Our target is a flowering-plant protein containing an NADH:ubiquinone oxidoreductase intermediate-associated protein 30 domain, and the sequence here may cover only that domain. The site is a face of strands, bordered by a small helix and a glycine-rich loop. The binder is a nanobody, and both chains are numbered sequentially, with no antibody scheme.

Here is the target: MQFDGFIDLEAYDTIALRIKGDGRCYISTIYTENWVNSPGQMEDNSWQSFVFVPKDNWYIAKIPLDHYLPTWRGNVIEAKLEMNPSRILGMSLSVNADGGVPGANSGPGDFKLEIDWIKALRTQ

And here is the starting binder: QVQLQESGGGLVQAGGSLRLSCAASGRTRYISVSGWFRQAPGKEREFVAAVYWLGGATYNADSVKGRFTISRDNAKNTVSLQMNSLKPEDTAVYYCAALLFPKKPLENADYWGQGTQVTVSS

The predicted pose of the binder on its target:
Amino acid sequence: MQFDGFIDLEAYDTIALRIKGDGRCYISTIYTENWVNSPGQMEDNSWQSFVFVPKDNWYIAKIPLDHYLPTWRGNVIEAKLEMNPSRILGMSLSVNADGGVPGANSGPGDFKLEIDWIKALRTQ
Amino acid sequence: QVQLQESGGGLVQAGGSLRLSCAASGRTRYISVSGWFRQAPGKEREFVAAVYWLGGATYNADSVKGRFTISRDNAKNTVSLQMNSLKPEDTAVYYCAALLFPKKPLENADYWGQGTQVTVSS
């Protein structure tokens, strides 16, 4: 999802999602202006965290904004970078098809995810 | 960077119990998955158990289901493995692993402890 202009979440510390899924791990991505994470590239900064989605039950996932790691083309960048929450361009939720733990529902294949709402929260 | 330190290994009789702990320090907010692997001499390293830090979902290898329980304490940045009904075949070096970004398998984790020896005698 790409926003029309910037979203400013400076007043918030957490993304909350009410979701019902299939027991897979999904990747939550926030895109911000500025390509600090992609040296020499014209790509937006990406910041990624994950969400485990319980099977067949509605669940409220709470992802602290400071849990989002700077990434470039799917790789974590170890630079000391912090996301600017006032310059958010978009968000996405994607299937984690490549990773996970043995015994989890993971890898390529069918998936099902229902999203009721997405909210920003201040928990502190 | 994240640093991992295992503790709790030792010698125990078959049928006994041990509790392993893995203390994480450094930039621990970014850990997504923690887990335990083990390696016996002459064998490949094998998965034992894992826990997701957000939501707390846990997974165990079939060989330890019903006997081992992984848990986490986010306030103390620790992951523990309670090992009950221990068998001689559980003898191995146990490694703590932490994965920052779960787009790769836990066996390719970003950070590993140095290991703790568990020996189960007959």
């Amino acid at each position: 999802m790409q926003f029309d202009g910037f979203i400013d979440l400076e007043a918030y510390d957490t993304i909350a999602l009410r979701i019902k899924g299939d027991g897979r791990c999904y990747i939550s991505t926030i895109y911000t202006e500025n390509w600090v994470n992609s040296p020499g590239q014209m790509e937006d900064n990406s910041w990624q965290s994950f969400v485990f989605v319980p099977k067949d039950n509605w669940y409220i996932a709470k992802i602290p904004l400071d849990h989002y790691l700077p990434t470039w083309r799917g790789n974590v960048i170890e630079a000391k970078l912090e996301m600017n929450p006032s310059r958010i361009l978009g968000m996405s939720l994607s299937v984690n098809a490549d990773g996970g733990v043995p015994g989890a529902n993971s890898g390529p294949g069918d998936f099902k995810l229902e999203i009721d709402w997405i909210k920003a929260l201040r928990t502190q | 960077q994240v640093q991992l330190q295992e503790s709790g290994g030792g010698l125990v009789q078959a049928g006994g119990s041990l509790r392993l702990s893995c203390a994480a320090s450094g930039r621990t907010r970014y850990i997504s998955v923690s887990g335990w692997f083990r390696q016996a001499p002459g064998k490949e390293r094998e998965f034992v158990a894992a826990v997701y830090w957000l939501g707390g979902a846990t997974y165990n290898a079939d060989s330890v289901k019903g006997r081992f329980t992984i848990s986490r304490d986010n306030a103390k940045n620790t992951v523990s493995l309670q090992m009950n009904s221990l068998k001689p075949e559980d003898t191995a070096v146990y490694y703590c692993a932490a994965l920052l970004f779960p787009k790769k398998p836990l066996e390719n984790a970003d950070y590993w402890g140095q290991g703790t020896q568990v020996t189960v005698s007959s």

Every structure and outcome you will see is computed, and none has been measured. Each design is built on the best so far, which we call the reference, and compared with it. Substitutions are always in the binder.

## Design 1: L106->R and Y111->F

Our model estimates that L106->R with Y111->F diminishes binding. In the reference, L106 in CDR3 makes a backbone-to-backbone hydrogen bond with target G100, while Y111 only grazes target E78. The variant cannot be placed reliably. Arginine could in principle keep a backbone bond, so the contacts don't explain the loss. We keep the starting binder.

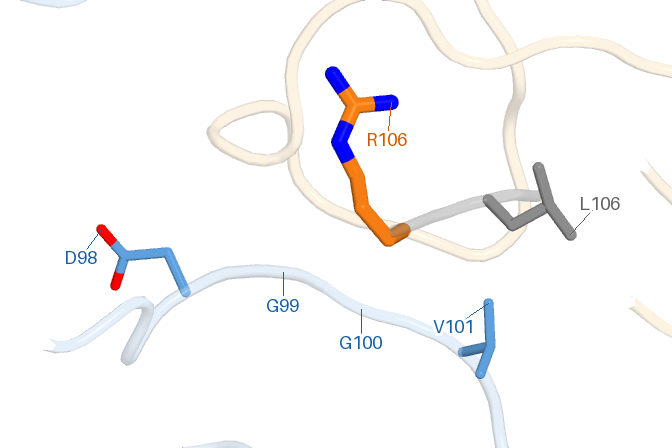
L106->R laid onto the reference pose near target D98, G99, G100 and V101, with the old side chain gray, the new one orange and target residues blue. Throughout, dashed lines are the polar contacts of just the one model drawn; some don't hold up in repeat predictions, and the text doesn't count them.

## Design 2: R29->S and Y59->E

If we introduce R29->S and Y59->E, binding is predicted to weaken. R29 in CDR1 forms a salt bridge with target D66, and Y59 in CDR2 lies against target V101, G103 and A104. The pair removes both a positive charge and a ring, and no dependable pose emerges. Either substitution could be responsible, and neither is kept.

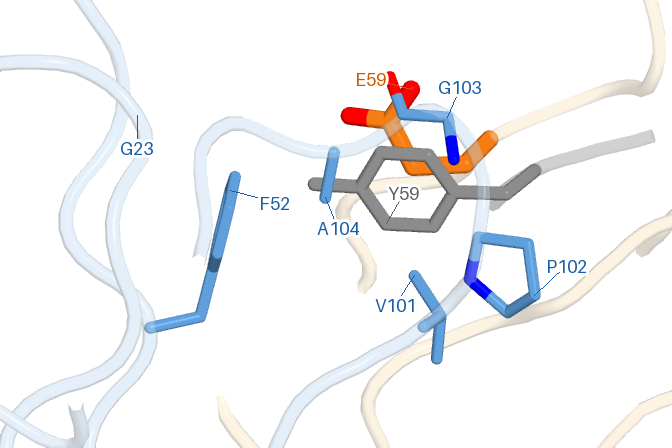
Y59->E beside target F52 and V101 through A104.

## Design 3: A50->K and Y52->I

The verdict on A50->K with Y52->I, both in CDR2: they seem to hurt modelled binding. Binder A50 touches target V101, and Y52 nestles among target C25, F50, F52 and V101. The new arrangement is uncertain. Lysine brings charge to a nonpolar patch and isoleucine lacks the ring's reach, so both are plausible culprits. The reference stands.

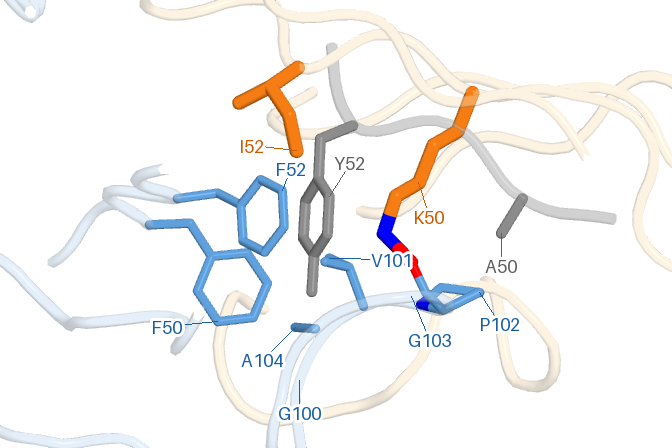
A50->K and Y52->I near target F50, F52 and V101.

## Design 4: S32->G and Y52->D

When S32->G and Y52->D are applied, predicted binding weakens. S32 in CDR1 rests on target F50, which Y52 also touches. Glycine removes a side chain, and aspartate offers a charge to a greasy surface, probably a poor trade. With no trustworthy pose we cannot apportion the blame, and we drop both.

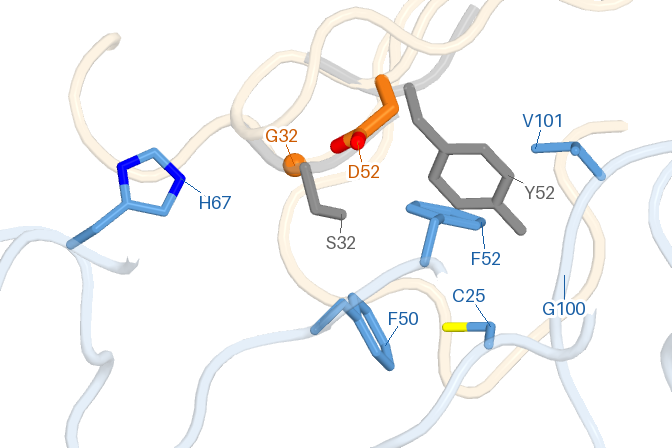
S32->G and Y52->D near target C25, F50, F52 and V101.

## Design 5: R27->E and R29->N

With R27->E and R29->N in CDR1, the modelled complex forms about as readily. Position 27 only skims target K80, before and after. N29 gives up the salt bridge to target D66 but keeps the backbone hydrogen bond to target H67. So that salt bridge looks dispensable, at least in this pairing. The reference is unchanged.

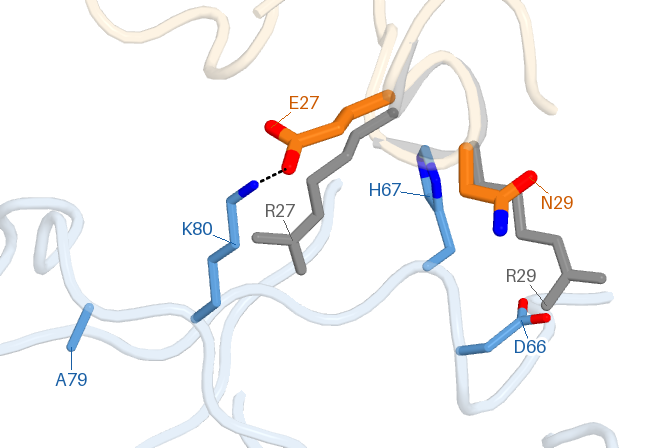
R27->E and R29->N with target D66, H67, A79 and K80.

## Design 6: R29->N and F101->L

Here's the takeaway for R29->N with F101->L: predicted binding improves greatly. N29 keeps its backbone bond to target H67 and now leans on that residue too. In CDR3, F101 touches target I27, Q48 and V76, whereas L101 sits against Q48, S49 and L69.

Now look at its neighbours. Binder P102 loses its bond to target N96 but reaches I27, and binder K103 gains hydrogen bonds to target Q48 and the G74 backbone. The smaller leucine may let the loop settle better, though it is never tested alone. This becomes the reference.

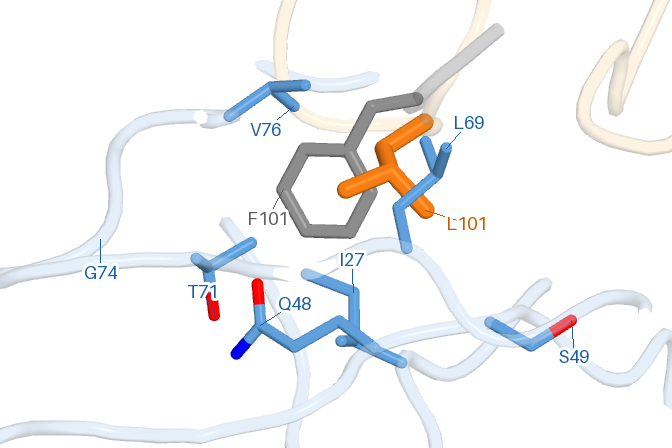
F101->L among target I27, Q48, S49, L69 and V76.

## Design 7: N29->S and L106->S

Our model estimates that N29->S with L106->S sharply diminishes binding. These positions hold backbone hydrogen bonds to target H67 and G100, respectively, and the variant has no convincing pose. Both have now been in an earlier weakened design, but always with another substitution, so the cause stays open. We keep neither.

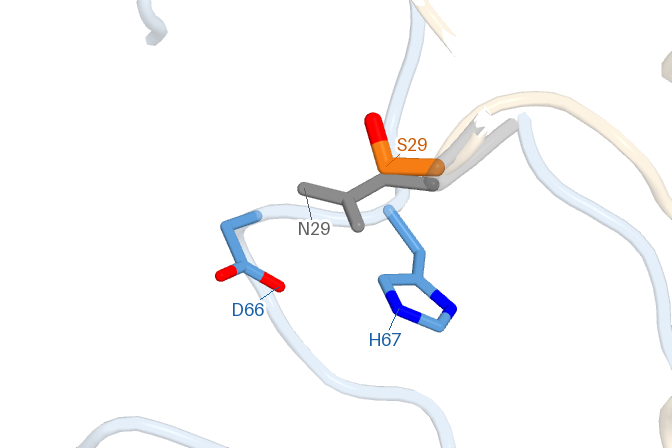
N29->S laid onto the reference pose beside target D66 and H67.

## Design 8: Y52->R

If Y52->R goes in alone, binding is expected to weaken greatly. The tyrosine lies against target C25, F52 and V101, and with arginine the model cannot settle on a placement. This time the position is isolated. Together with the isoleucine and aspartate designs, it suggests that this nonpolar patch wants a broad, uncharged ring. Y52 stays.

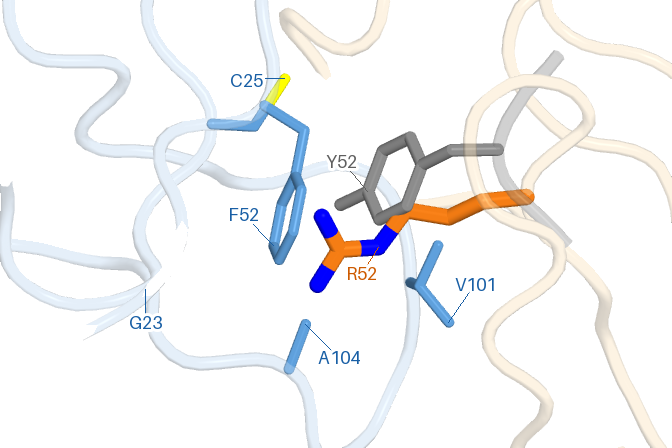
Y52->R near target C25, F52, V101 and A104.

## Design 9: S32->D and Y111->F

Our note on S32->D with Y111->F: they seem to hurt predicted binding badly. Again the pose is unreliable. Aspartate would put a charge where S32 meets the ring of target F50, which may be costly. Y111 has no consistent target contact, but Y111->F also appears in design 1, so we can't clear it. Both are discarded.

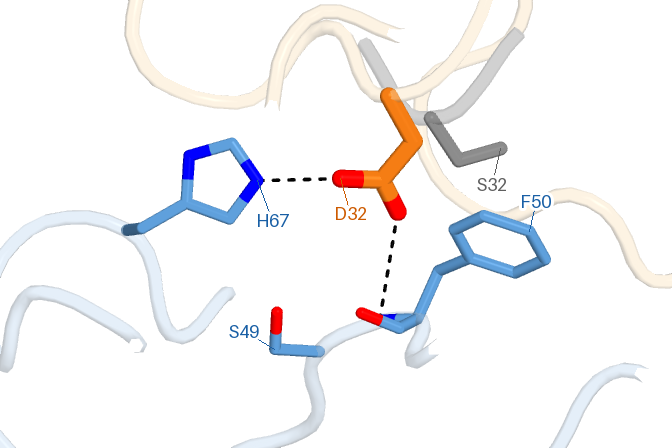
S32->D beside target S49, F50 and H67.

## Design 10: A57->P

When A57->P is applied in CDR2, modelled binding strengthens greatly. Proline touches target F52, just as alanine does, and the differences lie nearby. Binder L54 picks up target P64 and H67, while Y52 shifts from target F52 and V101 to F50. Proline restricts the backbone, so it may hold CDR2 in a shape that suits this face. We have a new reference.

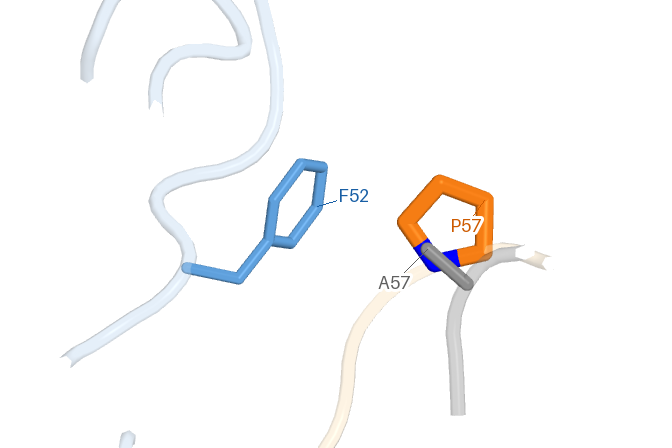
A57->P next to target F52.

## Design 11: N29->Q

Upon N29->Q, the complex is predicted to form less readily. In this reference, N29 hydrogen-bonds to the backbone of target D66. Glutamine loses that bond, although it keeps the one to H67 and rests against that residue. Binder Y52 also slips off target F50. The extra methylene may put the amide out of register, so we keep N29.

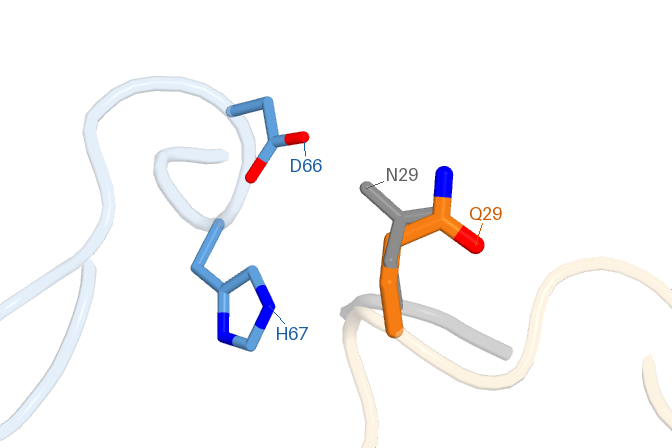
N29->Q beside target D66 and H67.

## Design 12: K103->N

The upshot of K103->N is that computed binding deteriorates. Lysine lies along target I27 and N96 and hydrogen-bonds to Q48 and the G74 backbone. Asparagine keeps N96 and G74 but loses I27 and Q48. It is probably too short to supply both a nonpolar stem and a far-reaching polar tip. K103 stays.

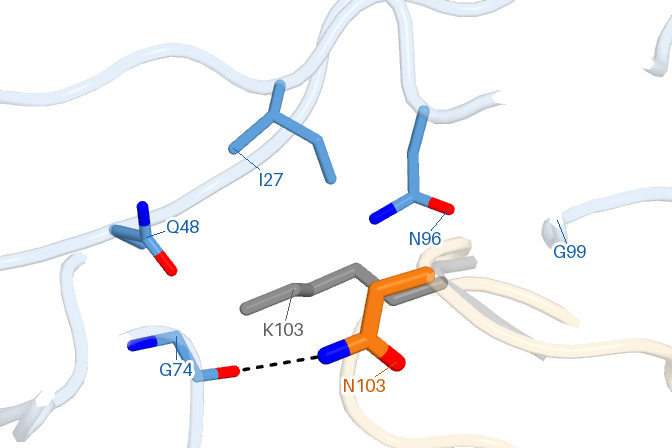
K103->N among target I27, Q48, G74 and N96.

## Design 13: L54->N and K103->G

Our model estimates that L54->N with K103->G greatly diminishes binding. L54 spans target F50, P64 and H67, but asparagine holds only F50. G103 loses the lysine's hydrogen bonds and merely brushes target N96 and D98, and binder L101 leaves target S49. Shortening side chains in both loops likely leaves too little contact, though we can't divide the cost. The reference holds.

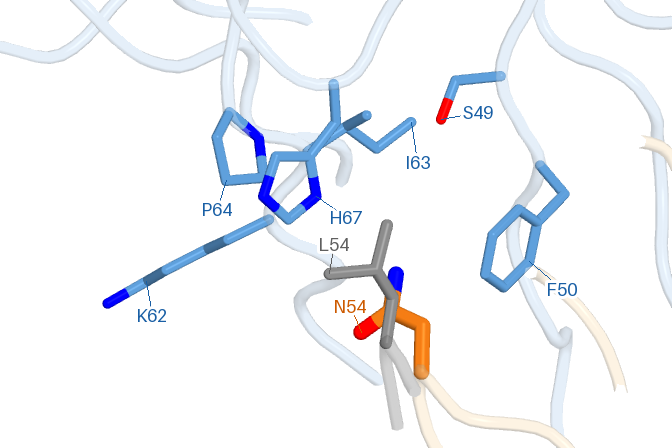
L54->N near target F50, P64 and H67.

## Design 14: Y30->G and L54->R

If we introduce Y30->G and L54->R, binding is predicted to improve. In CDR1, glycine gives up most of the tyrosine's contact with target H67 and L69, and N29 loses its hydrogen bonds. In exchange, R54 lies against target F50 and I63 and hydrogen-bonds to S49, H67 and the F50 backbone. Binder L100 also reaches target L69.

Arginine's long stem and donor-rich tip seem well matched to this mixed surface, and removing the tyrosine may make room. Neither is tested alone, and we carry both into the new reference.

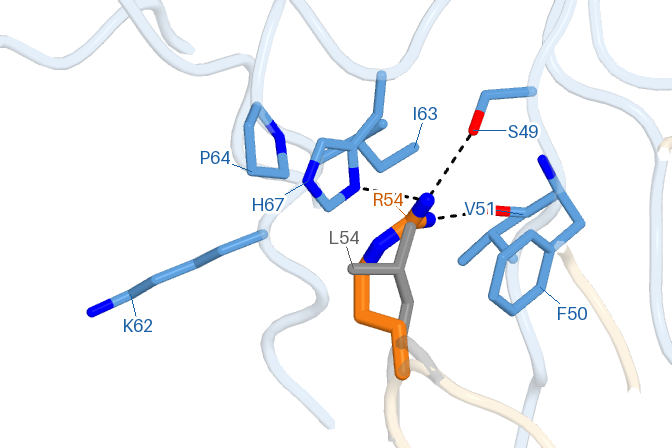
L54->R among target S49, F50, I63, P64 and H67.

## Design 15: Y59->E

The verdict on Y59->E alone: it seems to matter little for predicted binding. Glutamate keeps target V101 but loses G103 and A104, and binder L106 loses its bond to target G100. Meanwhile, binder N29 gains a hydrogen bond to target D66 and binder V33 meets G100, perhaps compensating. This turns suspicion toward R29->S in design 2, although the background differs. We retain Y59.

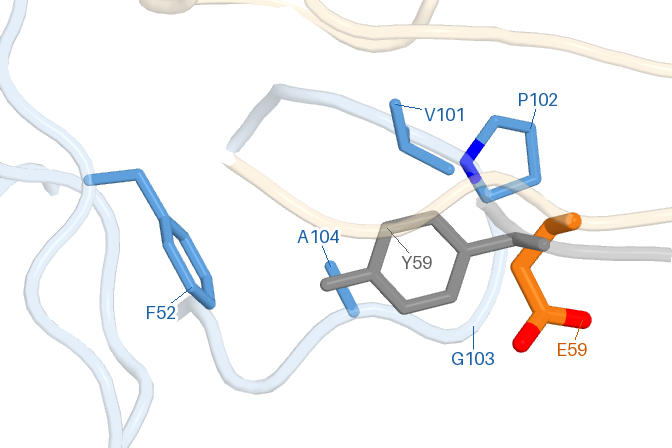
Y59->E beside target F52 and V101 through A104.

## Design 16: N29->W and P57->I

When N29->W and P57->I are applied, modelled binding weakens. W29 still touches target H67 and adds a hydrogen bond to the D66 backbone, while I57 still touches target F52. The contacts don't account for the decline. Losing proline's rigidity would fit design 10, but tryptophan's bulk could also contribute. Neither is kept.

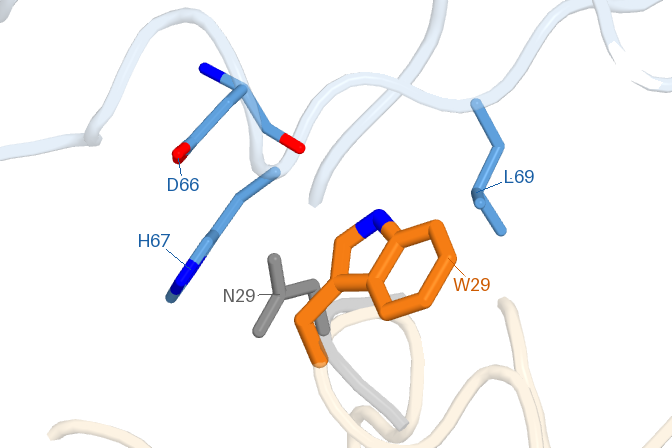
N29->W near target D66, H67 and L69.

## What this target wants

The best overall is design 14, which carries R29->N, Y30->G, L54->R, A57->P and F101->L. It has a confident modelled interface and is predicted to bind far better than the starting binder.

Here is its sequence: QVQLQESGGGLVQAGGSLRLSCAASGRTNGISVSGWFRQAPGKEREFVAAVYWRGGPTYNADSVKGRFTISRDNAKNTVSLQMNSLKPEDTAVYYCAALLLPKKPLENADYWGQGTQVTVSS

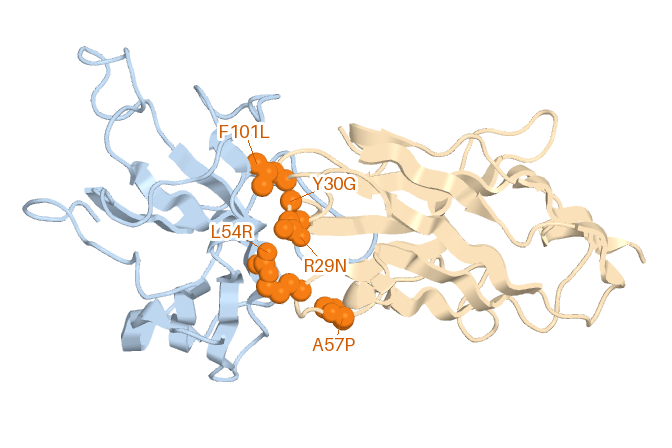
The whole final complex, with the target pale blue, the binder pale orange and the side chains that differ from the start as orange spheres.

So what do the predictions favor? In the binder's CDR2, they favor an aromatic Y52 against target C25, F50 and F52, and a rigid P57 beside F52. They also favor a long hydrogen-bond donor, R54, reaching target S49 and H67, seen here only alongside G30. In CDR3, they favor a compact hydrophobic L101 by target Q48 and V76, P102 against I27 and F50, and a full-length K103 reaching Q48 and G74. At CDR1 position 29, a short amide suits the edge by target H67, with no apparent need for a salt bridge. Position 59 looks more tolerant.

The predictions argue against replacing Y52, shortening K103 or lengthening N29. On weaker evidence, from paired substitutions, they also discourage serine at 29, charge at 32 or 50, asparagine at 54, and changes to L106 or Y111.